Binder design notes: FeoA-like domain-containing protein from Chloroflexota

The target is a ferrous iron transporter FeoA-like domain-containing protein from Chloroflexota; the sequence may be one domain of it: MVLIDAECGQSVRIISYTGGHGVISKLRQLSLMPGDSVQIVKKAPLRGPVLIESQGRSVALGRGIAARVQVEVI
The starting binder, an 84-residue minibinder: MNMKEILYTLKAGDKIAEFLVKIIDGNVRGFLYYEGKWIEFETVNRIKDKEYLSEKFKKEITDNVSSFMGQDYKLIKIELIKEQ

Co-folded model of the target and the binder:
């Protein structure tokens, strides 16, 4: 499934991501890599950003990027 | 290495929000202080930004903070707090 479809409180593992060089560069800059575990902390209303937590870091992802991250529930 | 840190202060009623923008060699990264933590906002991250005081960028920060917080924040102060 994609990260945008995960629910608050779920923990997921990043499998892969899709998209062009810009999407890959943004995710690498955020240190969000395949194999990483993330927790869904909050989904802002009205299709706002998704707050995730990974390795002690907190990141708000736009729904566009979150739709390009393939994950599995763990 | 060229580096700047810029603090944007926003207000909604009695609530204050702080949004920190770090610019390192033209790479822009933005962070909101939320519930005791700095949260990196992917939506404002970009490469090669020369207009960190532009009205367009100010509006992006305000819109992102308001969307995340669920209420209307207004920008009230901008401070350059570090430069190299």
Every structure here is computed, and every change in binding is a prediction rather than a measurement.

The first design is p.Glu42Met/p.Ser67Phe, and its engagement with the target likely fades by a wide margin, so the starting binder remains the best design so far. Binder Glu42 sits in a loop after strand 4, where it forms a salt bridge with target Lys26, hydrogen-bonds to the backbone of target Gly62 and pairs backbone to backbone with target Ala60. Met42 still rests on target Lys26, Leu30, Leu61 and Ile65, but all of those polar links are gone. Binder residue 67, on helix 1, makes only faint contact either way. A likely reason for the loss is that methionine has no charge to offer Lys26.

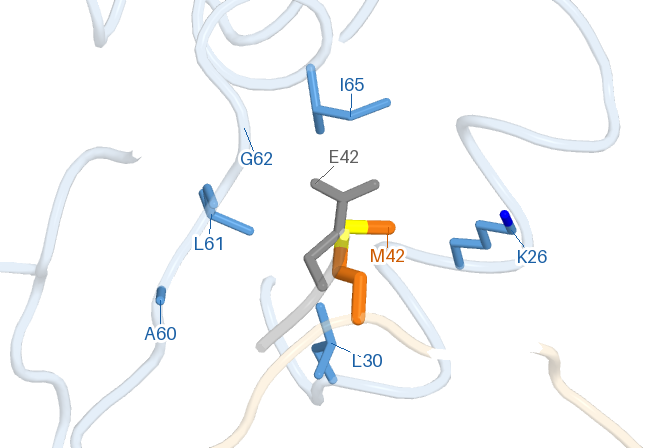
Close-up of p.Glu42Met with the old side chain in gray, the new one in orange and target residues Lys26, Leu30, Ala60, Leu61, Gly62 and Ile65 in blue. In every panel, a dashed line is a polar contact in that particular model; only those that persist from model to model count as bonds in the text.

It is binding to the target that is assessed for p.Arg29Glu/p.Phe68Lys, and this variant is predicted to bind far less strongly than the best design so far, which stays in place. Binder Arg29, on strand 3, lies against target Gln29, while binder Phe68, on helix 1, covers target Lys42, Leu51 and Ala60. The model does not place the variant reliably, so its new contacts cannot be read. One plausible problem is that Lys68 brings a positive charge to a largely nonpolar patch that already holds target Lys42.

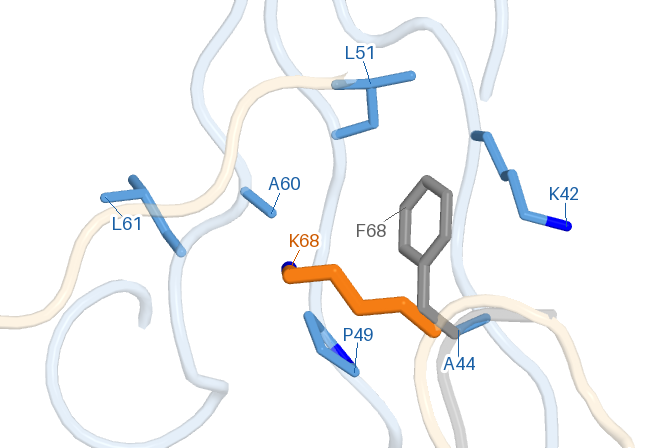
Close-up of p.Phe68Lys, with the variant laid onto the earlier design's pose, near target residues Lys42, Ala44, Pro49, Leu51, Ala60 and Leu61.

Next comes p.Trp38Ser/p.Glu42Trp, whose predicted binding is weaker than that of the best design so far, and the starting binder is kept. Binder residue 38, on strand 4, only grazes target Ser58 before and after. Trp42 reaches more of the target's helix, adding Val23 and Leu27 to Lys26, Leu30 and Ile65, and it keeps the backbone pairing with target Ala60. It gives up the salt bridge with Lys26, the hydrogen bond to Gly62 and the contact with Leu61. The added nonpolar surface probably does not repay the lost charge pairing.

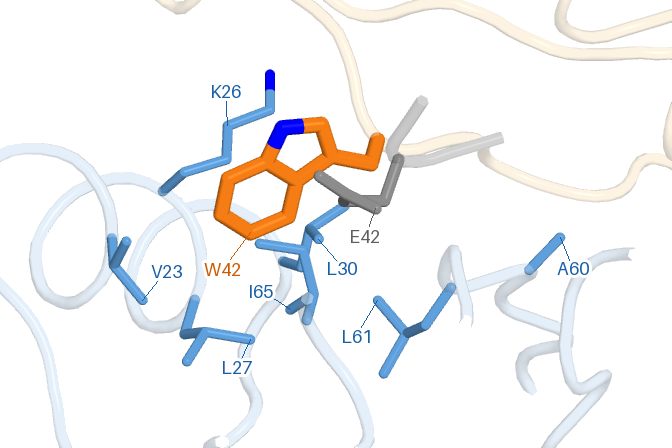
Close-up of p.Glu42Trp with target residues Val23, Lys26, Leu27, Leu30, Ala60, Leu61 and Ile65.

Evaluated: p.Tyr34Gln/p.Ser67Phe. This binder is predicted to bind more weakly than the best design so far, and the mutations are not carried forward. Binder Tyr34, on strand 3, lies against target Leu51, whereas Gln34 has no lasting contact with the target. Phe67 still only brushes the target, near Ala44, Pro45 and Pro49. The likely weakness is at position 34, since a polar amide suits nonpolar Leu51 less well than an aromatic ring does.

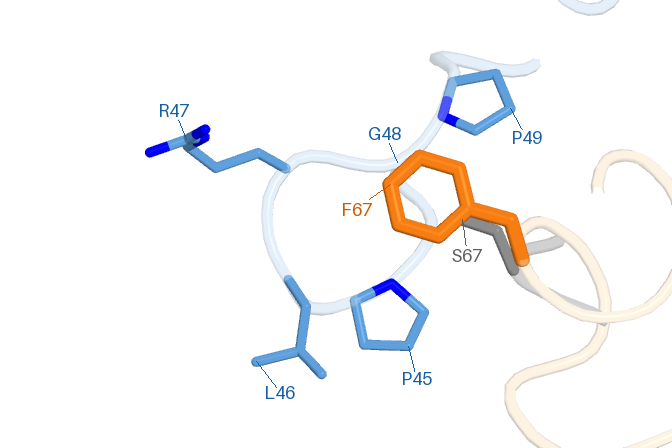
Close-up of p.Ser67Phe with target residues Pro45, Leu46, Arg47, Gly48 and Pro49.

If p.Ile39Val/p.Asn45Gln is tested, it should come out ahead of the best design so far, and it becomes the new one. Binder residue 39, on strand 4, touches target Leu51, Ser58, Val59 and Ala60 as isoleucine and again as valine. Binder residue 45, in the loop, goes from a faint touch on target Gln29 and Leu30 to none that lasts. These contacts do not explain the gain. They show only that the slightly smaller valine still covers the same nonpolar strand surface, and the two mutations cannot be told apart.

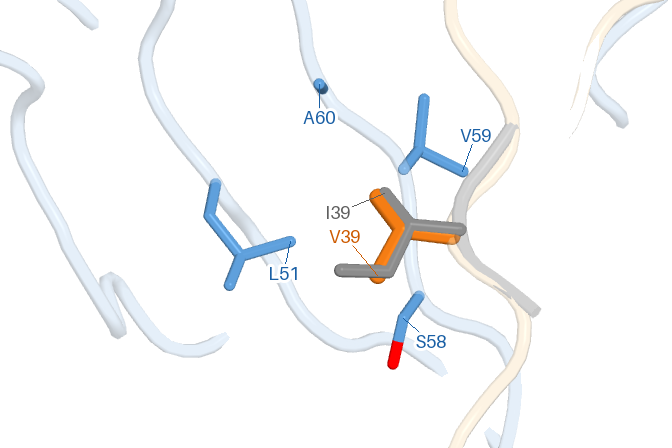
Close-up of p.Ile39Val with target residues Leu51, Ser58, Val59 and Ala60.

When p.Arg29Val/p.Glu40Gly is introduced into the best design so far, predicted binding to the target is severely weakened, and neither mutation is kept. Binder Glu40, in the middle of strand 4, lies on target Leu30 and pairs through its backbone with target Ser58 and Ala60. Binder Arg29 now touches target Gln29 only lightly. The variant has no reliable modelled pose, so the lost contacts cannot be listed. Glycine makes a backbone more flexible, which may disturb the strand at a point where it pairs with the target.

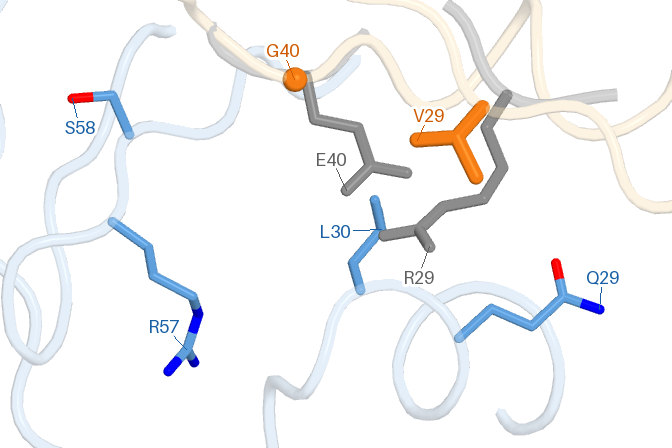
Close-up of p.Glu40Gly and p.Arg29Val with target residues Gln29, Leu30, Arg57 and Ser58.

For p.Arg46Lys/p.Phe68Ile, engagement with the target likely fades, and the best design so far is unchanged. Binder residue 46, in the loop, has no lasting contact as arginine or as lysine. On helix 1, Phe68 covers target Lys42, Pro49, Leu51 and Ala60, while Ile68 keeps only Pro49 and gains a hydrogen bond from its backbone to Lys42. Binder Tyr34 also loses its contact with Lys42. Isoleucine is nonpolar too, but it probably cannot replace the broad face of an aromatic ring.

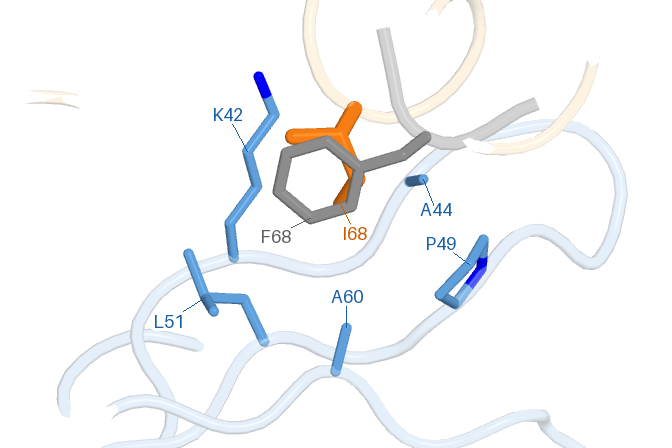
Close-up of p.Phe68Ile with target residues Lys42, Ala44, Pro49, Leu51 and Ala60.

It is binding to the target that is assessed for p.Val28His/p.Arg29Tyr, and the variant is predicted to bind less strongly than the best design so far, which is retained. Both positions are on strand 3, at the margin of the interface. Residue 28 has no lasting contact before or after, and Tyr29 loses the light touch that Arg29 had on target Gln29. Elsewhere, binder Arg46 moves against target Lys26. That brings two positive charges together, which may account for part of the loss.

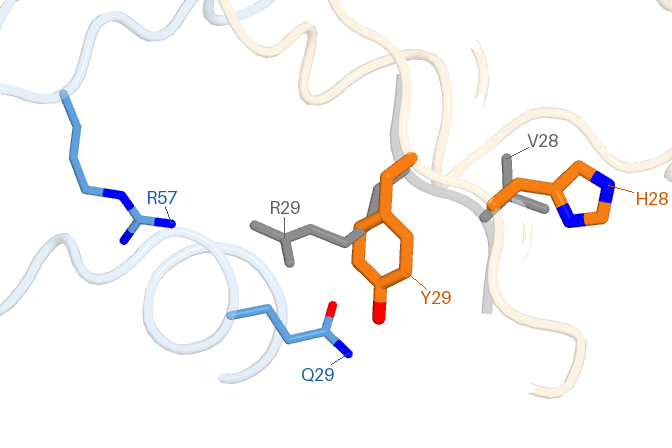
Close-up of p.Arg29Tyr and p.Val28His with target residues Gln29 and Arg57.

The p.Ser67Glu/p.Phe68Ala variant follows, and its predicted binding is far weaker than that of the best design so far, which stands. Ala68 just grazes target Pro49, where Phe68 covered Lys42, Pro49, Leu51 and Ala60. Glu67 lies only faintly near target Arg47. The damage spreads: binder Tyr34 leaves Leu51, and Glu42 loses both Leu30 and its backbone pairing with Ala60. New hydrogen bonds from the Val28 backbone to target Gln29 and from Lys37 to target Ser58 do not make up for this. Alanine is probably too small to fill the space left by the ring.

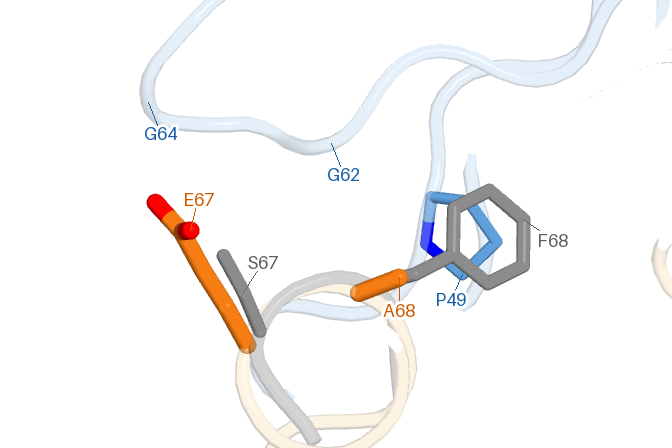
Close-up of p.Phe68Ala and p.Ser67Glu, with the old binder laid onto the new pose, near target residues Pro49, Gly62 and Gly64.

Evaluated: p.Glu40Asn/p.Gln45Ser. This binder is predicted to bind more weakly than the best design so far, and it is set aside. Asn40 keeps the backbone pairing with target Ser58 and Ala60, but its side chain rests on target Val59 instead of Leu30. Ser45, in the loop, gains a faint touch on target Lys26. The changes in contact are small and do not clearly explain the loss, nor do they show which mutation causes it.

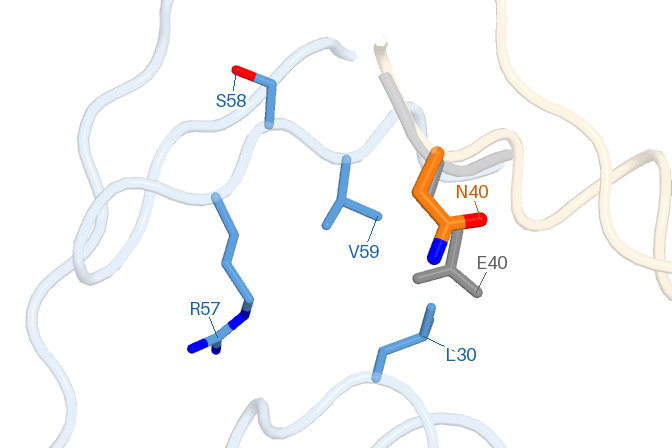
Close-up of p.Glu40Asn with target residues Leu30, Arg57, Ser58 and Val59.

If p.Phe41Ile/p.Arg46Trp is tested, it should come out far behind the best design so far, which remains in use. Binder Phe41, on strand 4, sits firmly on target Ala60, while Ile41 only skims Ala60 and Leu30. Trp46 finds no lasting contact. Binder Tyr34 loses Lys42 and Leu51, and Glu42 loses Leu30. Three contacts appear: a salt bridge between binder Glu35 and target Lys42, a hydrogen bond from the Val28 backbone to target Gln29, and Gln45 against target Ser25. The loss of the aromatic ring at position 41 may matter most, though Trp46 cannot be ruled out.

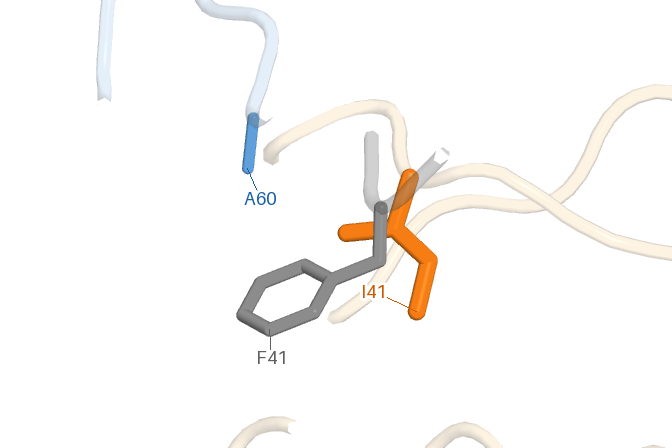
Close-up of p.Phe41Ile with target residue Ala60.

When p.Val28Thr/p.Glu40Ala is introduced into the best design so far, predicted binding to the target is left essentially unchanged, and the earlier design is kept. Thr28 has no lasting contact, just like Val28. Ala40 gives up the side-chain contact with target Leu30 but holds the backbone pairing with Ser58 and Ala60. This suggests that the backbone pairing counts for more at position 40 than the reach of glutamate.

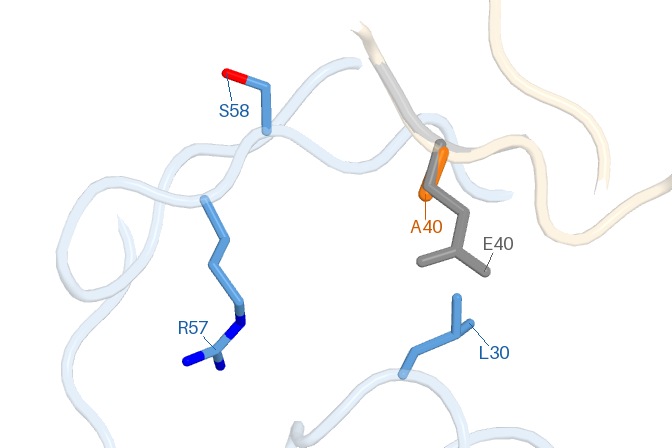
Close-up of p.Glu40Ala with target residues Leu30, Arg57 and Ser58.

For p.Glu42Asp/p.Val44Met, engagement with the target likely intensifies, and this design becomes the best so far. Asp42 loses the salt bridge with target Lys26 and the contact with Leu30. It keeps Leu61, Ile65, the hydrogen bond to the Gly62 backbone and the backbone pairing with Ala60. Met44, further along the loop, now hydrogen-bonds to Lys26 through its backbone, where Val44 had no lasting contact. That new bond may offset the lost salt bridge, but the pair was modelled together, so neither mutation can be credited alone.

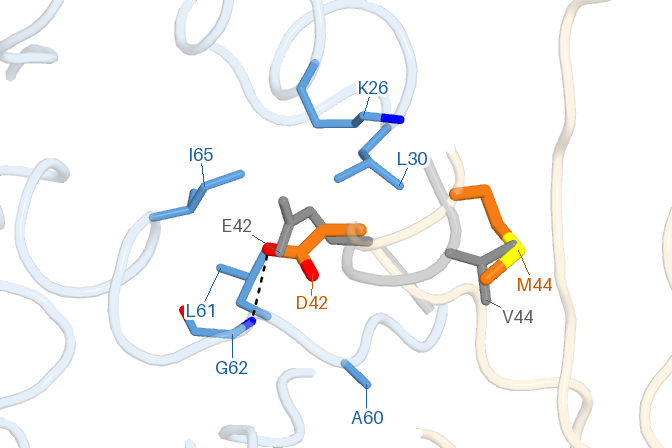
Close-up of p.Glu42Asp and p.Val44Met with target residues Lys26, Leu30, Ala60, Leu61, Gly62 and Ile65.

It is binding to the target that is assessed for p.Lys59Gln/p.Asn64Asp, and the variant is predicted to bind more strongly than the best design so far, whose place it takes. Both residues are on helix 1, and neither has lasting contact with the target before or after, so the contacts do not explain the gain. Both mutations make the binder more negative. Because the target carries more basic than acidic residues, a weak long-range attraction is possible, but nothing here confirms it.

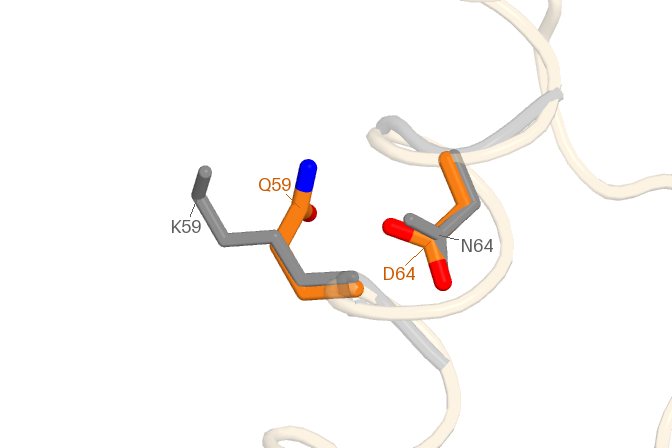
Close-up of p.Lys59Gln and p.Asn64Asp, with no target residue close enough to be drawn.

Now p.Glu40Met/p.Phe68Tyr, whose predicted binding is far weaker than that of the best design so far, which is not replaced. Phe68 at this stage covers target Lys42, Pro49, Leu51 and Ala60 and hydrogen-bonds to Lys42 through its backbone. The model gives no trustworthy pose for the variant, so there are no new contacts to compare. Tyrosine keeps the ring but adds a polar hydroxyl, which may fit this mostly nonpolar pocket poorly. Met40 could be equally to blame.

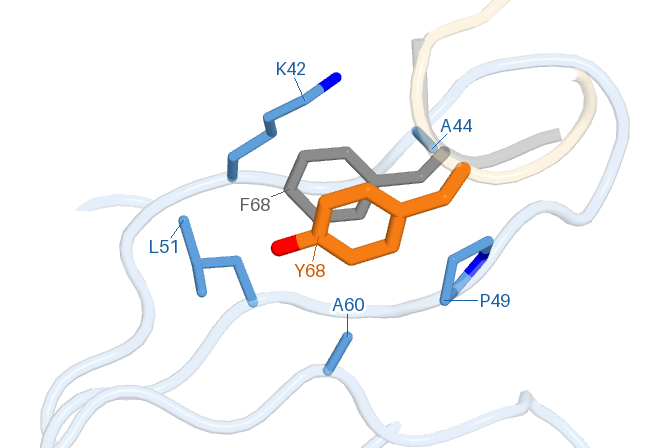
Close-up of p.Phe68Tyr, with the variant laid onto the earlier design's pose, near target residues Lys42, Ala44, Pro49, Leu51 and Ala60.

Evaluated: p.Lys37Ile/p.Trp38Pro. This binder is predicted to bind more weakly than the best design so far, and both mutations are dropped. Binder Lys37, on strand 4, forms a salt bridge with target Glu53, whereas Ile37 only brushes target Ser58. Residue 38 touches Ser58 lightly as tryptophan and as proline. The simplest reading is that uncharged isoleucine leaves Glu53 without its partner, although proline in a strand may add to the cost.

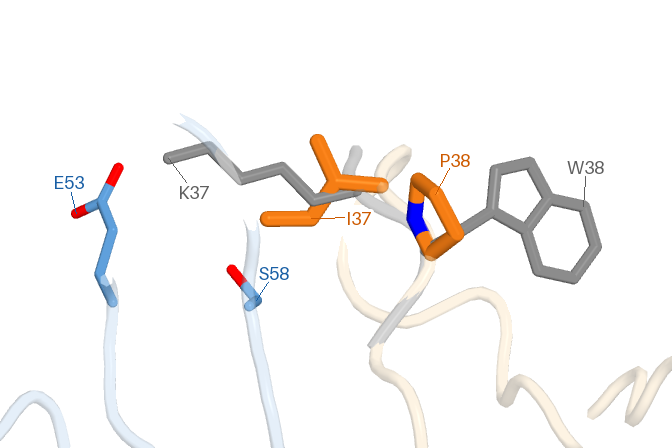
Close-up of p.Lys37Ile and p.Trp38Pro with target residues Glu53 and Ser58.

If p.Phe68Val/p.Gly70Leu is tested, it should come out far behind the best design so far, which is kept. Val68 holds the backbone hydrogen bond to target Lys42 and the contact with Leu51, but loses Pro49, Ala60 and its side-chain contact with Lys42. Leu70, in the loop after the helix, settles on target Pro45, which Gly70 only brushed. Binder Tyr34 exchanges its contact with Lys42 for a hydrogen bond, and Val39 leaves Leu51. Valine is probably too small to cover what the ring covers, and the gain at Pro45 does not compensate.

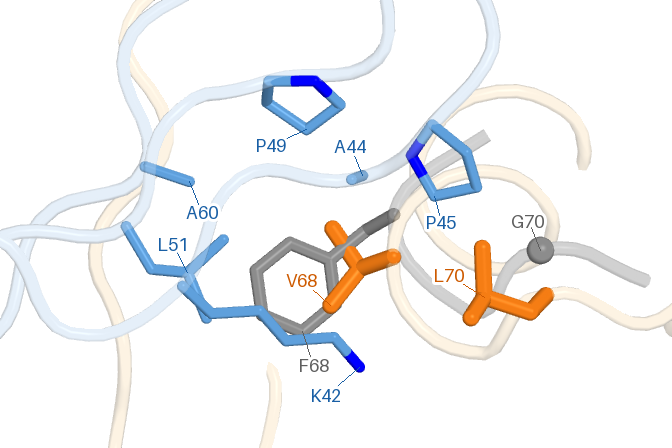
Close-up of p.Phe68Val and p.Gly70Leu with target residues Lys42, Ala44, Pro45, Pro49, Leu51 and Ala60.

When p.Trp38Arg/p.Glu40Asp is introduced into the best design so far, predicted binding to the target is severely weakened, and the design is not adopted. Trp38 had only a light touch on target Ser58, while Glu40 had Leu30 and the backbone pairing with Ser58 and Ala60. No dependable pose is available for the variant, so the contacts cannot say which mutation does the harm. Asp40 keeps the negative charge of glutamate, so a loss of charge at that position is not the explanation.

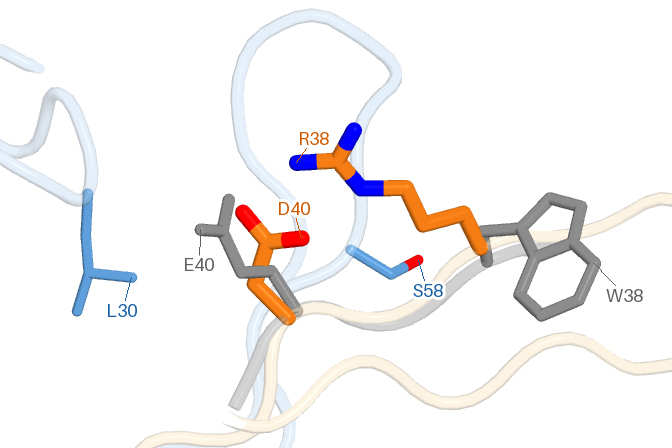
Close-up of p.Glu40Asp and p.Trp38Arg with target residues Leu30 and Ser58.

For p.Asp42Glu/p.Asp64Asn, engagement with the target likely fades, and the best design so far keeps its place. Glu42 regains the salt bridge with target Lys26 and the contact with Leu30, and it retains Leu61, Ile65, Gly62 and the Ala60 pairing. In exchange, the Met44 backbone loses its hydrogen bond to Lys26. Residue 64 has no lasting contact in either form. The longer acid may compete with Met44 for Lys26, but the change at position 64 could also contribute.

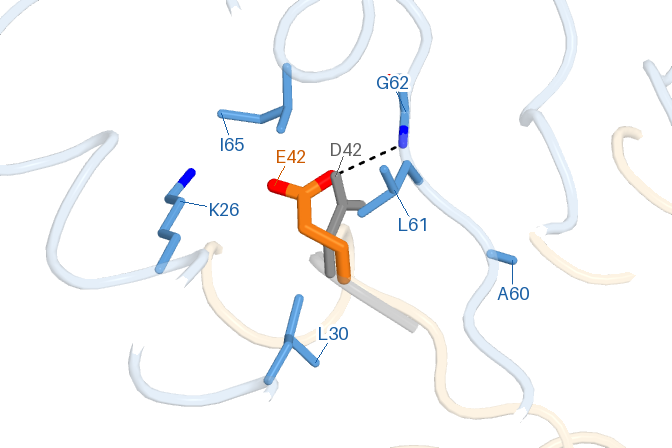
Close-up of p.Asp42Glu with target residues Lys26, Leu30, Ala60, Leu61, Gly62 and Ile65.

The overall best is therefore the design carrying p.Ile39Val/p.Glu42Asp/p.Val44Met/p.Asn45Gln/p.Lys59Gln/p.Asn64Asp, predicted to bind far more strongly than the starting binder: MNMKEILYTLKAGDKIAEFLVKIIDGNVRGFLYYEGKWVEFDTMQRIKDKEYLSEKFKQEITDDVSSFMGQDYKLIKIELIKEQ

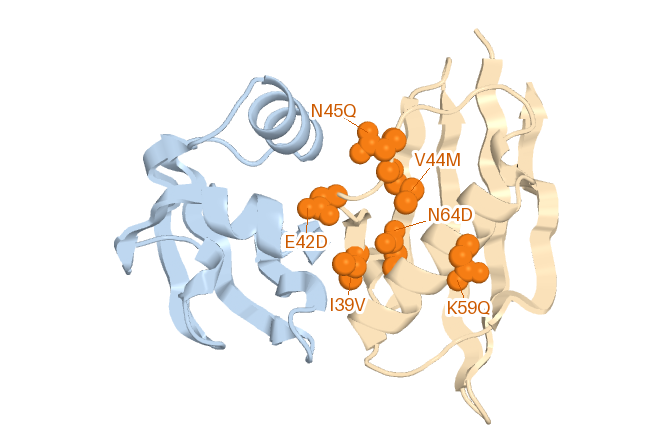
The whole final complex, with the target in pale blue, the binder in pale orange and the side chains that differ from the start shown as orange spheres.

What this target wants, as far as the predictions go, is a binder strand that pairs with its backbone at Ser58 and Ala60, with an aromatic cluster beside it. Phenylalanine is favored at position 68, over target Lys42, Pro49, Leu51 and Ala60: lysine, isoleucine, alanine, tyrosine and valine all fare worse there, though each came with a second mutation. Aromatic residues also look preferable at 34 and 41, on the evidence of one paired test each. Position 39 suits a branched nonpolar side chain, and valine is enough.

Position 42 favors an acid that can bond to the Gly62 backbone near Lys26. Methionine and tryptophan do worse there, and aspartate seems to work best alongside Met44. Lysine at 37 is worth keeping opposite target Glu53. Position 40 depends mainly on backbone pairing: alanine is tolerated, while glycine, asparagine, methionine and aspartate all appear in weaker designs. Replacing Trp38 or Arg29 never helps, but their contacts are slight and their partners confuse the picture.

The predictions advise against polar or small residues in the aromatic cluster, against giving up the charged partners of Lys26 and Glu53, and against expecting extra nonpolar bulk to make up for either. They also leave room for gains away from the interface, as at 59 and 64, that contacts alone do not explain.